The binder covers a mostly helical patch on its target, a 4Fe-4S double cluster binding domain-containing protein from Bacillota, where hydrophobic side chains lie among charged ones. It is an 87-residue minibinder that meets this surface with its second and fourth helices. All structures and binding outcomes described here come from computation, not measurement.

Target sequence: MSIRAKISEIVSCKADAVWSVADIAYSDYKNDFSCAIVIAQRYSYFLTEAEYDEEKYNTILLETTRNLNKKIGSLKILLDSYQIKNYVPAAVQNDEINLRVPFSFKEAAVHAGLGWIGKSDVLVTKKFGPRVRLGAILLDYPFLTCAKPIKKSFCGDCQVCIKACPDQALYGIDWKPGLTREDLIDYKLCNLKRSGFFMEYGRKSACGHCILVCPWGLSKSK

Starting binder: GNLRRMKRIARRLVKKGDFPELFRELGKMNPKDQVEFVELLVKYAKERLKELKSKKEREMQKKYIKYYKKLLDYYEEKLRKAERRAQ

In silico complex, binder last:
């Protein structure tokens, strides 16, 4: 069984994730690793805006992250068994000797062809919409092909996320490669509002209103 | 007329700490009123700090003051941008 087939067994056995291989020559890791396995893990269950509750939504994120981390852990075990050099990106370290720069899972997902950046500044997949958690494992392995990056938004004329944002922080701009977060969202306002929940919950609000209303990945129209 | 209402709401929010309500009220205001409202939040949060005796409560109130000051910086910049575009 090929390495790709073994990866697919780990990631896709429950039909609850999509994955691909990104060429990471664009990244700060290009001299250490050749590519990344990028995973978009579907939310553990569907929550409508009408059903919205901050703790329910946070629970979905935690469960989805747990499911994703199990798959990443299994991939690491697989790659280690083949003696393939690999790295699971983490937060930036404070120690310059051990410092590793941040690795954007959102950017990697675009390069992996998994989706585009929506007007909401989040990764939108065709299969699950934006209701995913993203993860990656970097590796040094000569795959015959890597995915092609997605180069445009497929949001079209939709403005549902802009209308749903409780902060009115979304500018409604169609993403294209080269745009920054600041072109799409008043992130300072978004972050300030989410940070206000720290006093009540001991954490930032997960929020997620712009994600939960997106029509991509909804219904059985696929 | 509107100032009396803003003062009443700001005093309640400083005591209660209800951030969803805070942002709902801010969303109803024009940029100038948003700055005035957040200025009231800072003022009343500082007044409340002077009244609190518990070390735990005082440390939490300092966190609220720091947060409201960041919010004030944001709305002041928003007002400045709005005033430039009106010219």
């Amino acid at each position: 069984m090929s390495i790709r087939a073994k990866i697919s067994e780990i990631v896709s056995c429950k039909a609850d994730a999509v994955w691909s291989v990104a060429d990471i020559a664009y990244s700060d890791y290009k001299n250490d690793f050749s590519c990344a396995i990028v995973i978009a893990q579907r939310y553990s269950y569907f929550l409508t805006e009408a059903e919205y509750d901050e703790e329910k939504y946070n629970t979905i994120l935690l469960e989805t992250t747990r499911n994703l981390n199990k798959k990443i852990g299994s991939l690491k075990i697989l790659l280690d068994s083949y003696q393939i050099k690999n790295y699971v990106p983490a937060a930036v370290q404070n120690d310059e000797i051990n410092l590793r720069v941040p690795f954007s899972f959102k950017e990697a997902a675009v390069h992996a062809g998994l989706g585009w950046i929506g007007k909401s500044d989040v990764l939108v997949t065709k299969k699950f919409g934006p209701r995913v958690r993203l993860g990656a494992i970097l590796l040094d392995y000569p795959f015959l092909t890597c995915a092609k990056p997605i180069k445009k938004s497929f949001c079209g004329d939709c403005q549902v996320c802009i209308k749903a944002c409780p902060d009115q922080a979304l500018y409604g701009i169609d993403w294209k490669p080269g745009l920054t977060r600041e072109d799409l969202i008043d992130y300072k306002l978004c972050n300030l509002k989410r940070s206000g929940f720290f006093m009540e919950y001991g954490r930032k609000s997960a929020c997620g209103h712009c994600i939960l209303v997106c029509p991509w990945g909804l219904s059985k129209s696929k | 007329g509107n100032l009396r209402r803003m003062k009443r709401i700001a005093r309640r929010l400083v005591k209660k700490g209800d951030f969803p309500e805070l942002f709902r009220e801010l969303g109803k205001m024009n940029p100038k009123d948003q700055v005035e409202f957040v200025e009231l939040l800072v003022k009343y949060a500082k007044e409340r700090l002077k009244e609190l005796k518990s070390k735990k409560e005082r440390e939490m109130q300092k966190k609220y003051i720091k947060y409201y000051k960041k919010l004030l910086d944001y709305y002041e910049e928003k007002l400045r941008k709005a005033e430039r575009r009106a010219q």

Each mutant is built on and compared with the working design, the best binder so far, and only an improvement replaces it. All swaps are in the binder.

The first swap is F19M in helix 2, where Phe19 rests on the target's Gly196 and Met199. The modelled interaction gets stronger, and the swap is kept. Met19 stays on Gly196 and trades Met199 for the target's Phe197. Glycine leaves the helix backbone exposed, and a flexible nonpolar chain may fit there better than a rigid ring.

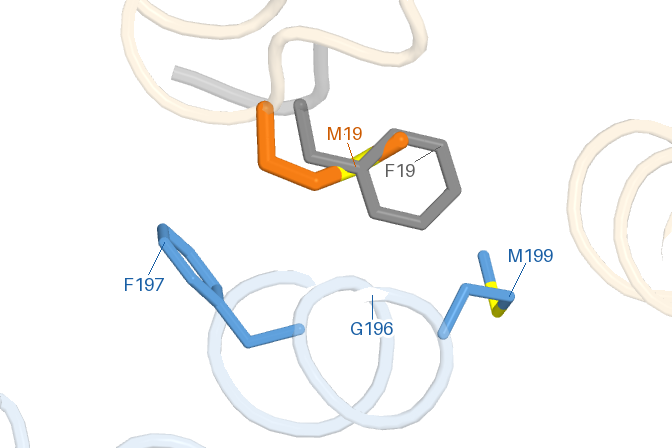
F19M, with the old side chain gray, the new one orange, and target residues Gly196, Phe197 and Met199 blue. Dashes in these pictures mark polar contacts in a single prediction; the discussion ignores those that don't recur across predictions.

Y67F removes a hydroxyl from helix 4. Tyr67 hydrogen-bonds to the backbone of the target's Leu192 and lies against Leu192, Gly196 and Met199. Predicted binding is about the same, so tyrosine stays. Phe67 retains only Gly196, and the contacts do not explain why these losses cost so little.

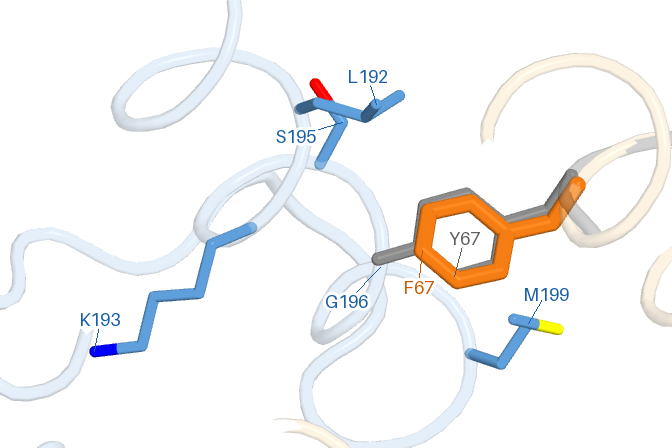
Y67F beside target residues Leu192, Gly196 and Met199.

One turn along, L71F enlarges a leucine that touches the target's Leu192. The swap is computed to be unfavorable. Phe71 still meets Leu192, but the binder's Met19 loses the target's Phe197, suggesting that the extra bulk shifts how the binder sits.

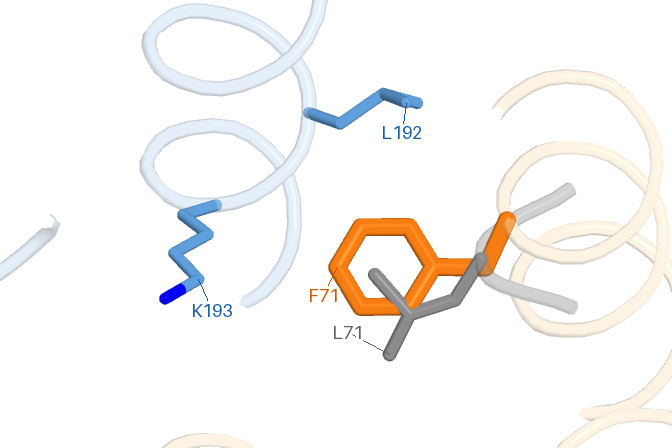
L71F near target residues Leu192 and Lys193.

M19E puts an acid in place of the methionine lying on the target's Gly196 and Phe197. This mutant is expected to be a much weaker binder, and it cannot be placed reliably on the target. Burying a charge against this nonpolar spot probably carries a steep cost in lost hydration.

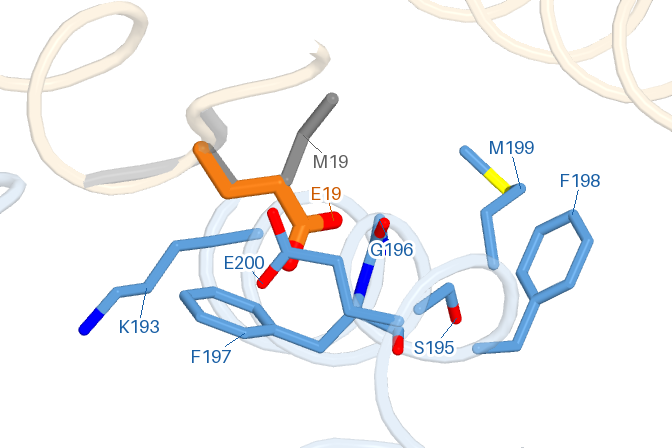
M19E laid onto the earlier design's pose, near target residues Gly196 and Phe197.

D18S, K70N and L71R come together. The binder's loop residue Asp18 has no lasting target contact, while in helix 4 Lys70 grazes the target's Leu192 and Leu71 rests on it. The trio is predicted to destabilize the complex severely, leaving no dependable binding geometry. A charged arginine at a hydrophobic contact is a plausible cause, though the effects cannot be separated.

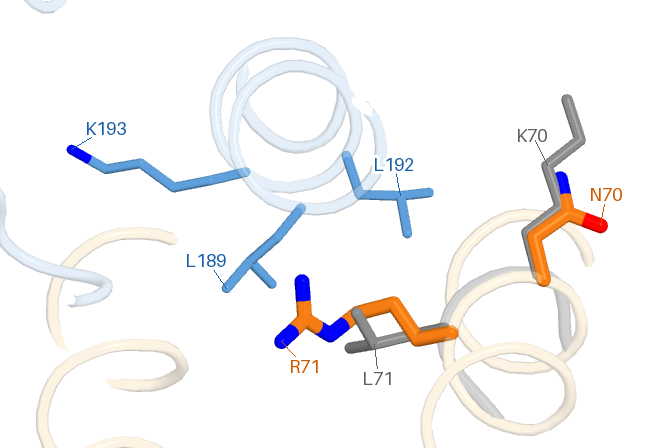
L71R and K70N laid onto the earlier design's pose, with target residues Leu189, Leu192 and Lys193.

Back in helix 2, F23D replaces a ring that touches the target's Asp167 and Lys193. The modelled interaction gets far weaker, and the binder's placement becomes uncertain. Aspartate gives up the ring's broad surface and may also be repelled by Asp167.

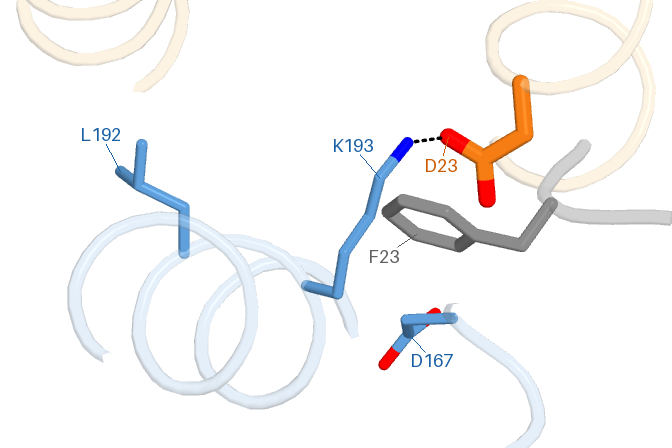
F23D with target residues Asp167, Leu192 and Lys193.

F23G removes that same side chain from Asp167 and Lys193 altogether. A weaker binder is expected. Gly23 only brushes the target's Pro166, Asp167 and Lys193, so lost packing is a likely reason, perhaps compounded by glycine's tendency to loosen helices.

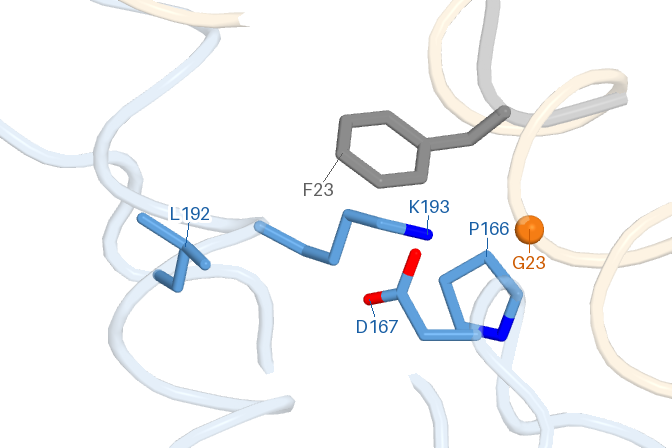
F23G near target residues Pro166, Asp167 and Lys193.

Y74R changes a helix 4 tyrosine that hydrogen-bonds to the target's Asp186 and nestles against Asp186, Lys188, Leu189 and Leu192. It is computed to be highly unfavorable, and no trustworthy pose emerges. Arginine could in principle pair with Asp186, but it probably covers the leucines poorly and brings positive charge near Lys188.

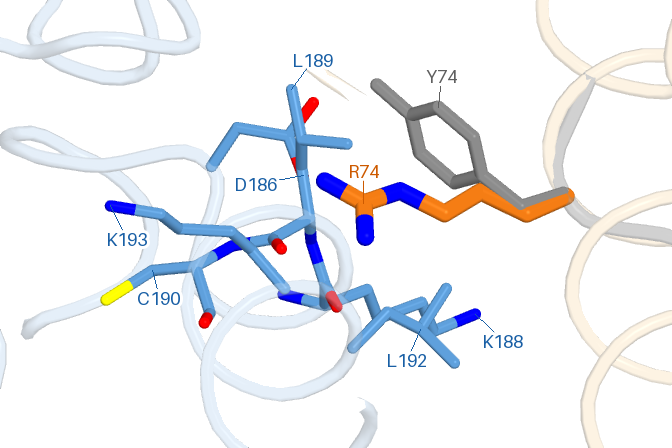
Y74R laid onto the earlier design's pose, among target residues Asp186, Lys188, Leu189 and Leu192.

F23Q exchanges the ring lying on the target's Asp167 and Lys193 for a neutral amide. The modelled interaction is essentially unchanged, and Phe23 remains. Gln23 hydrogen-bonds to Asp167 and contacts both it and the target's Phe197, which may make up for the missing ring.

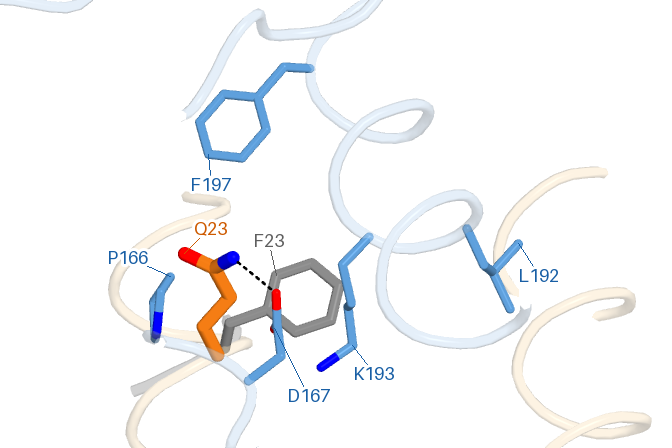
F23Q with target residues Asp167, Lys193 and Phe197.

With F23M, a flexible nonpolar chain replaces the ring against Asp167 and Lys193. The swap is predicted to destabilize the complex. Met23 keeps only the target's Lys193, so hydrophobicity alone seems insufficient without the ring's breadth or a compensating hydrogen bond.

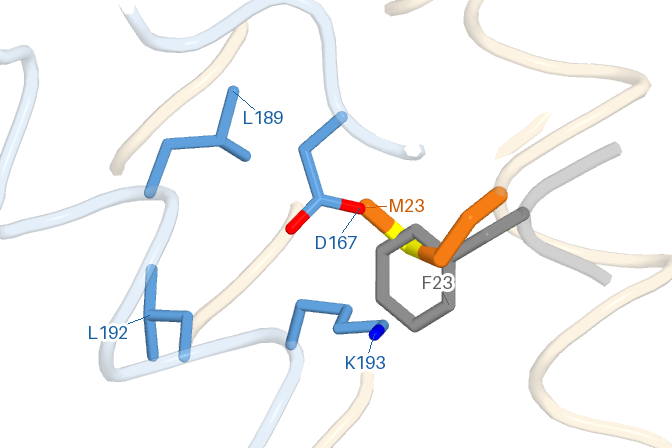
F23M beside target residues Asp167 and Lys193.

G27D adds an acidic side chain to helix 2, where Gly27 makes no consistent contact with the target. The swap is computed to be favorable and joins Met19 in the working design. Asp27 forms a salt bridge with the target's Lys193, the likely source of the gain, since it adds a charge pair at an unused position.

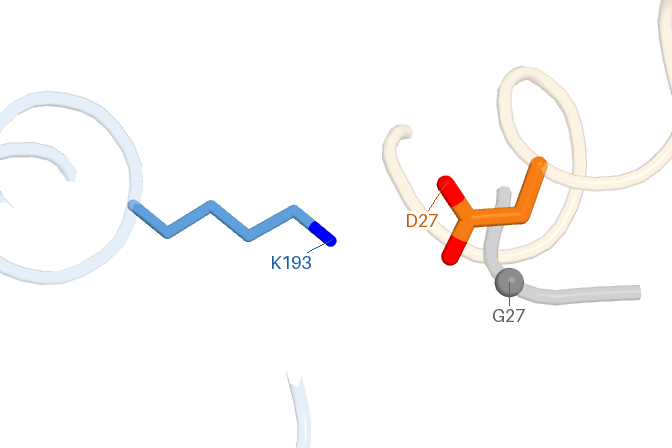
G27D and the target's Lys193.

L71P puts proline into helix 4, where Leu71 leans on the target's Leu192. The modelled interaction gets much weaker. Pro71 hardly reaches Leu192, and the binder's Tyr67 loses both its hydrogen bond and its packing there. The binder's Met60 also leaves the target's Met199, although its Phe23 picks up Leu192. Such scattered changes suggest that proline distorts the helix.

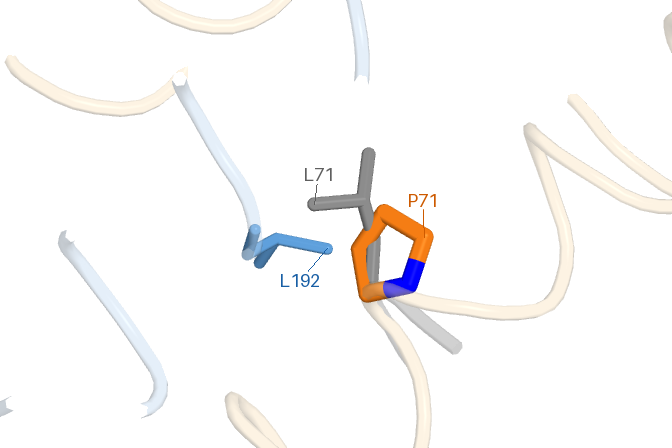
L71P next to the target's Leu192.

Y74R is now made with Asp27 present, again replacing the tyrosine that engages the target's Asp186, Lys188, Leu189 and Leu192. This mutant is expected to be a far weaker binder and has no reliable placement. The added salt bridge apparently cannot offset the loss of tyrosine.

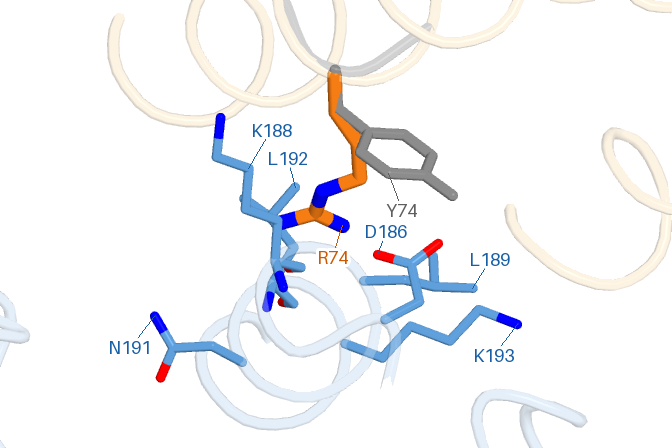
Y74R laid onto the earlier design's pose, near target residues Asp186, Lys188, Leu189 and Leu192.

D27E, Y64V and Y67S alter both contacting helices. The binder's Asp27 pairs with the target's Lys193, its Tyr64 touches Met199, and its Tyr67 hydrogen-bonds to the Leu192 backbone while covering Leu192, Ser195, Gly196 and Met199. The combination is computed to be very unfavorable, with no clear docked arrangement. Shrinking two aromatic residues probably strips away packing, though the longer acid could also contribute.

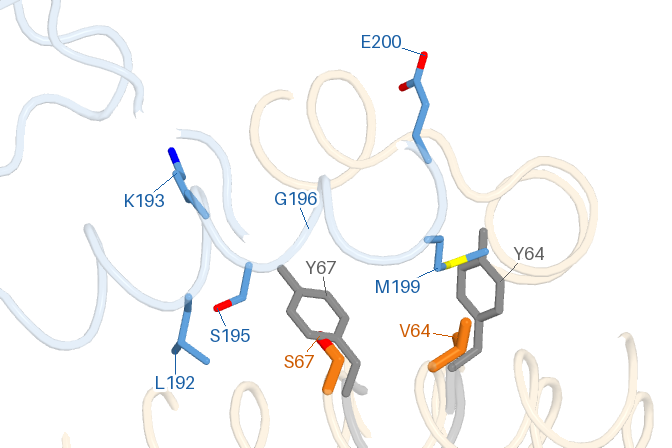
Y67S and Y64V with target residues Leu192, Ser195, Gly196 and Met199.

E76K reverses a charge on helix 4, where Glu76 has no persistent target contact. The swap is predicted to stabilize the complex and is carried forward. Lys76 does not engage the target either, but the binder's Tyr64 and Tyr67 both gain contact with the target's Phe198. The effect seems indirect, and the contacts do not reveal how it arises.

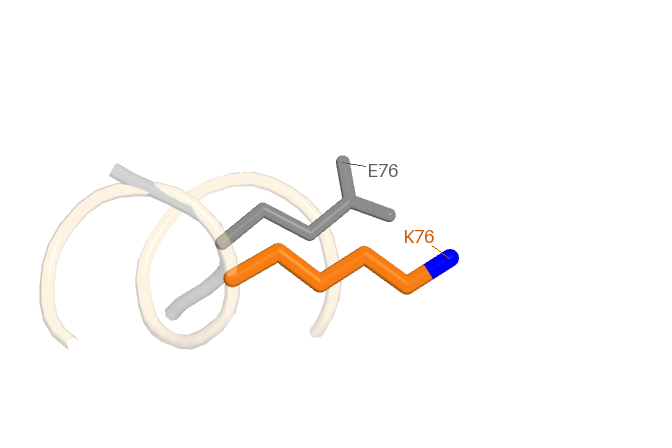
E76K, with no target residue close enough to be drawn.

G17P, P20R and M60W are made together. The binder's Gly17 sits in a loop without a regular target partner, Pro20 in helix 2 touches the target's Phe197, and Met60 in helix 4 touches the target's Met199. The modelled interaction gets stronger, and all three enter the working design. Arg20 keeps Phe197 while adding a salt bridge to the target's Glu200 and a hydrogen bond to its Tyr201. Trp60 spans the target's Phe198 and Met199, and Pro17 remains off the interface. Either set of new contacts could help, but this mutant alone cannot assign the credit.

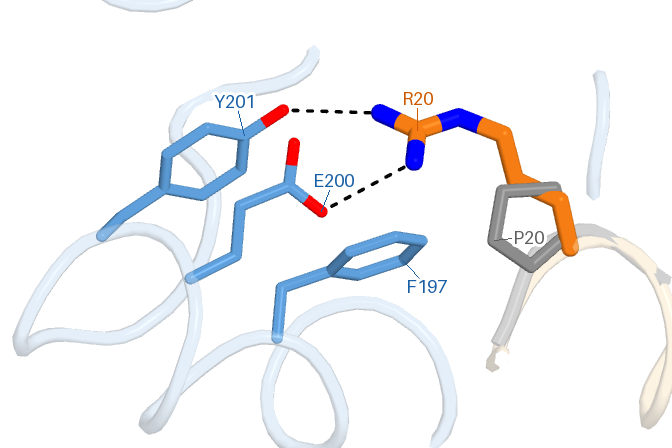
P20R with target residues Phe197, Glu200 and Tyr201.

W60M restores methionine where tryptophan covers the target's Phe198 and Met199. Predicted binding hardly moves, so Trp60 stays. Met60 touches only Met199, suggesting that the larger ring adds little. The preceding gain therefore probably comes from P20R, G17P or both, with the contacts pointing toward Arg20.

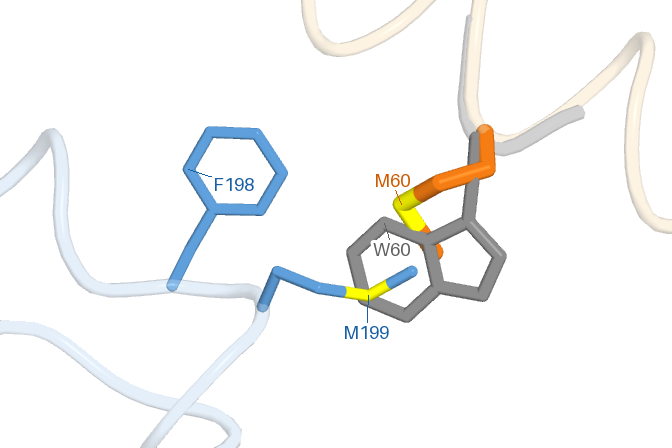
W60M beside target residues Phe198 and Met199.

The best design overall carries G17P, F19M, P20R, G27D, M60W and E76K. It is expected to be a much stronger binder than the starting design, and its interface is predicted with confidence.

Final binder: GNLRRMKRIARRLVKKPDMRELFRELDKMNPKDQVEFVELLVKYAKERLKELKSKKEREWQKKYIKYYKKLLDYYKEKLRKAERRAQ

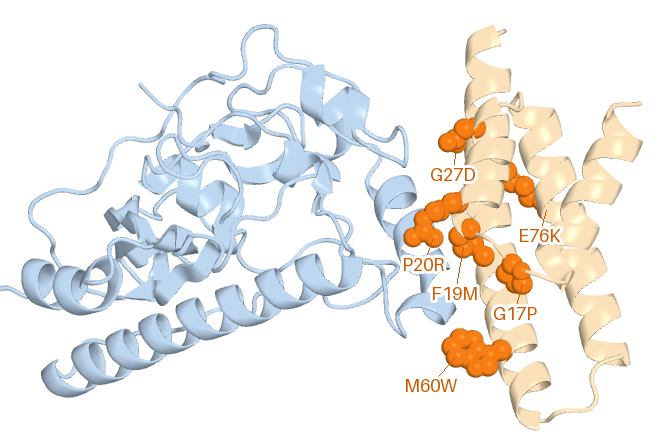
The whole final complex, with the target pale blue, the binder pale orange, and side chains that differ from the start as orange spheres.

Against this target, the predictions favor nonpolar coverage of the helical surface from Leu189 to Met199, with polar partners for the charges around it. On the binder's helix 2, that means methionine at 19 over the target's Gly196 and Phe197, aspartate at 27 for Lys193, and probably arginine at 20 for Glu200 and Tyr201. Binder position 23 does best with phenylalanine or a hydrogen-bonding glutamine.

On helix 4, the predictions favor tyrosine at 74 for the target's Asp186 and nearby leucines, and leucine at 71 against Leu192. Aromatic rings at binder positions 64 and 67 appear worth keeping, although the hydroxyl at 67 is dispensable. Position 60 accepts methionine or tryptophan, and lysine is preferred to glutamate at 76 despite lying outside the interface. The choices to avoid are acids at 19 or 23, glycine or methionine at 23, arginine at 74, and phenylalanine, proline or possibly arginine at 71.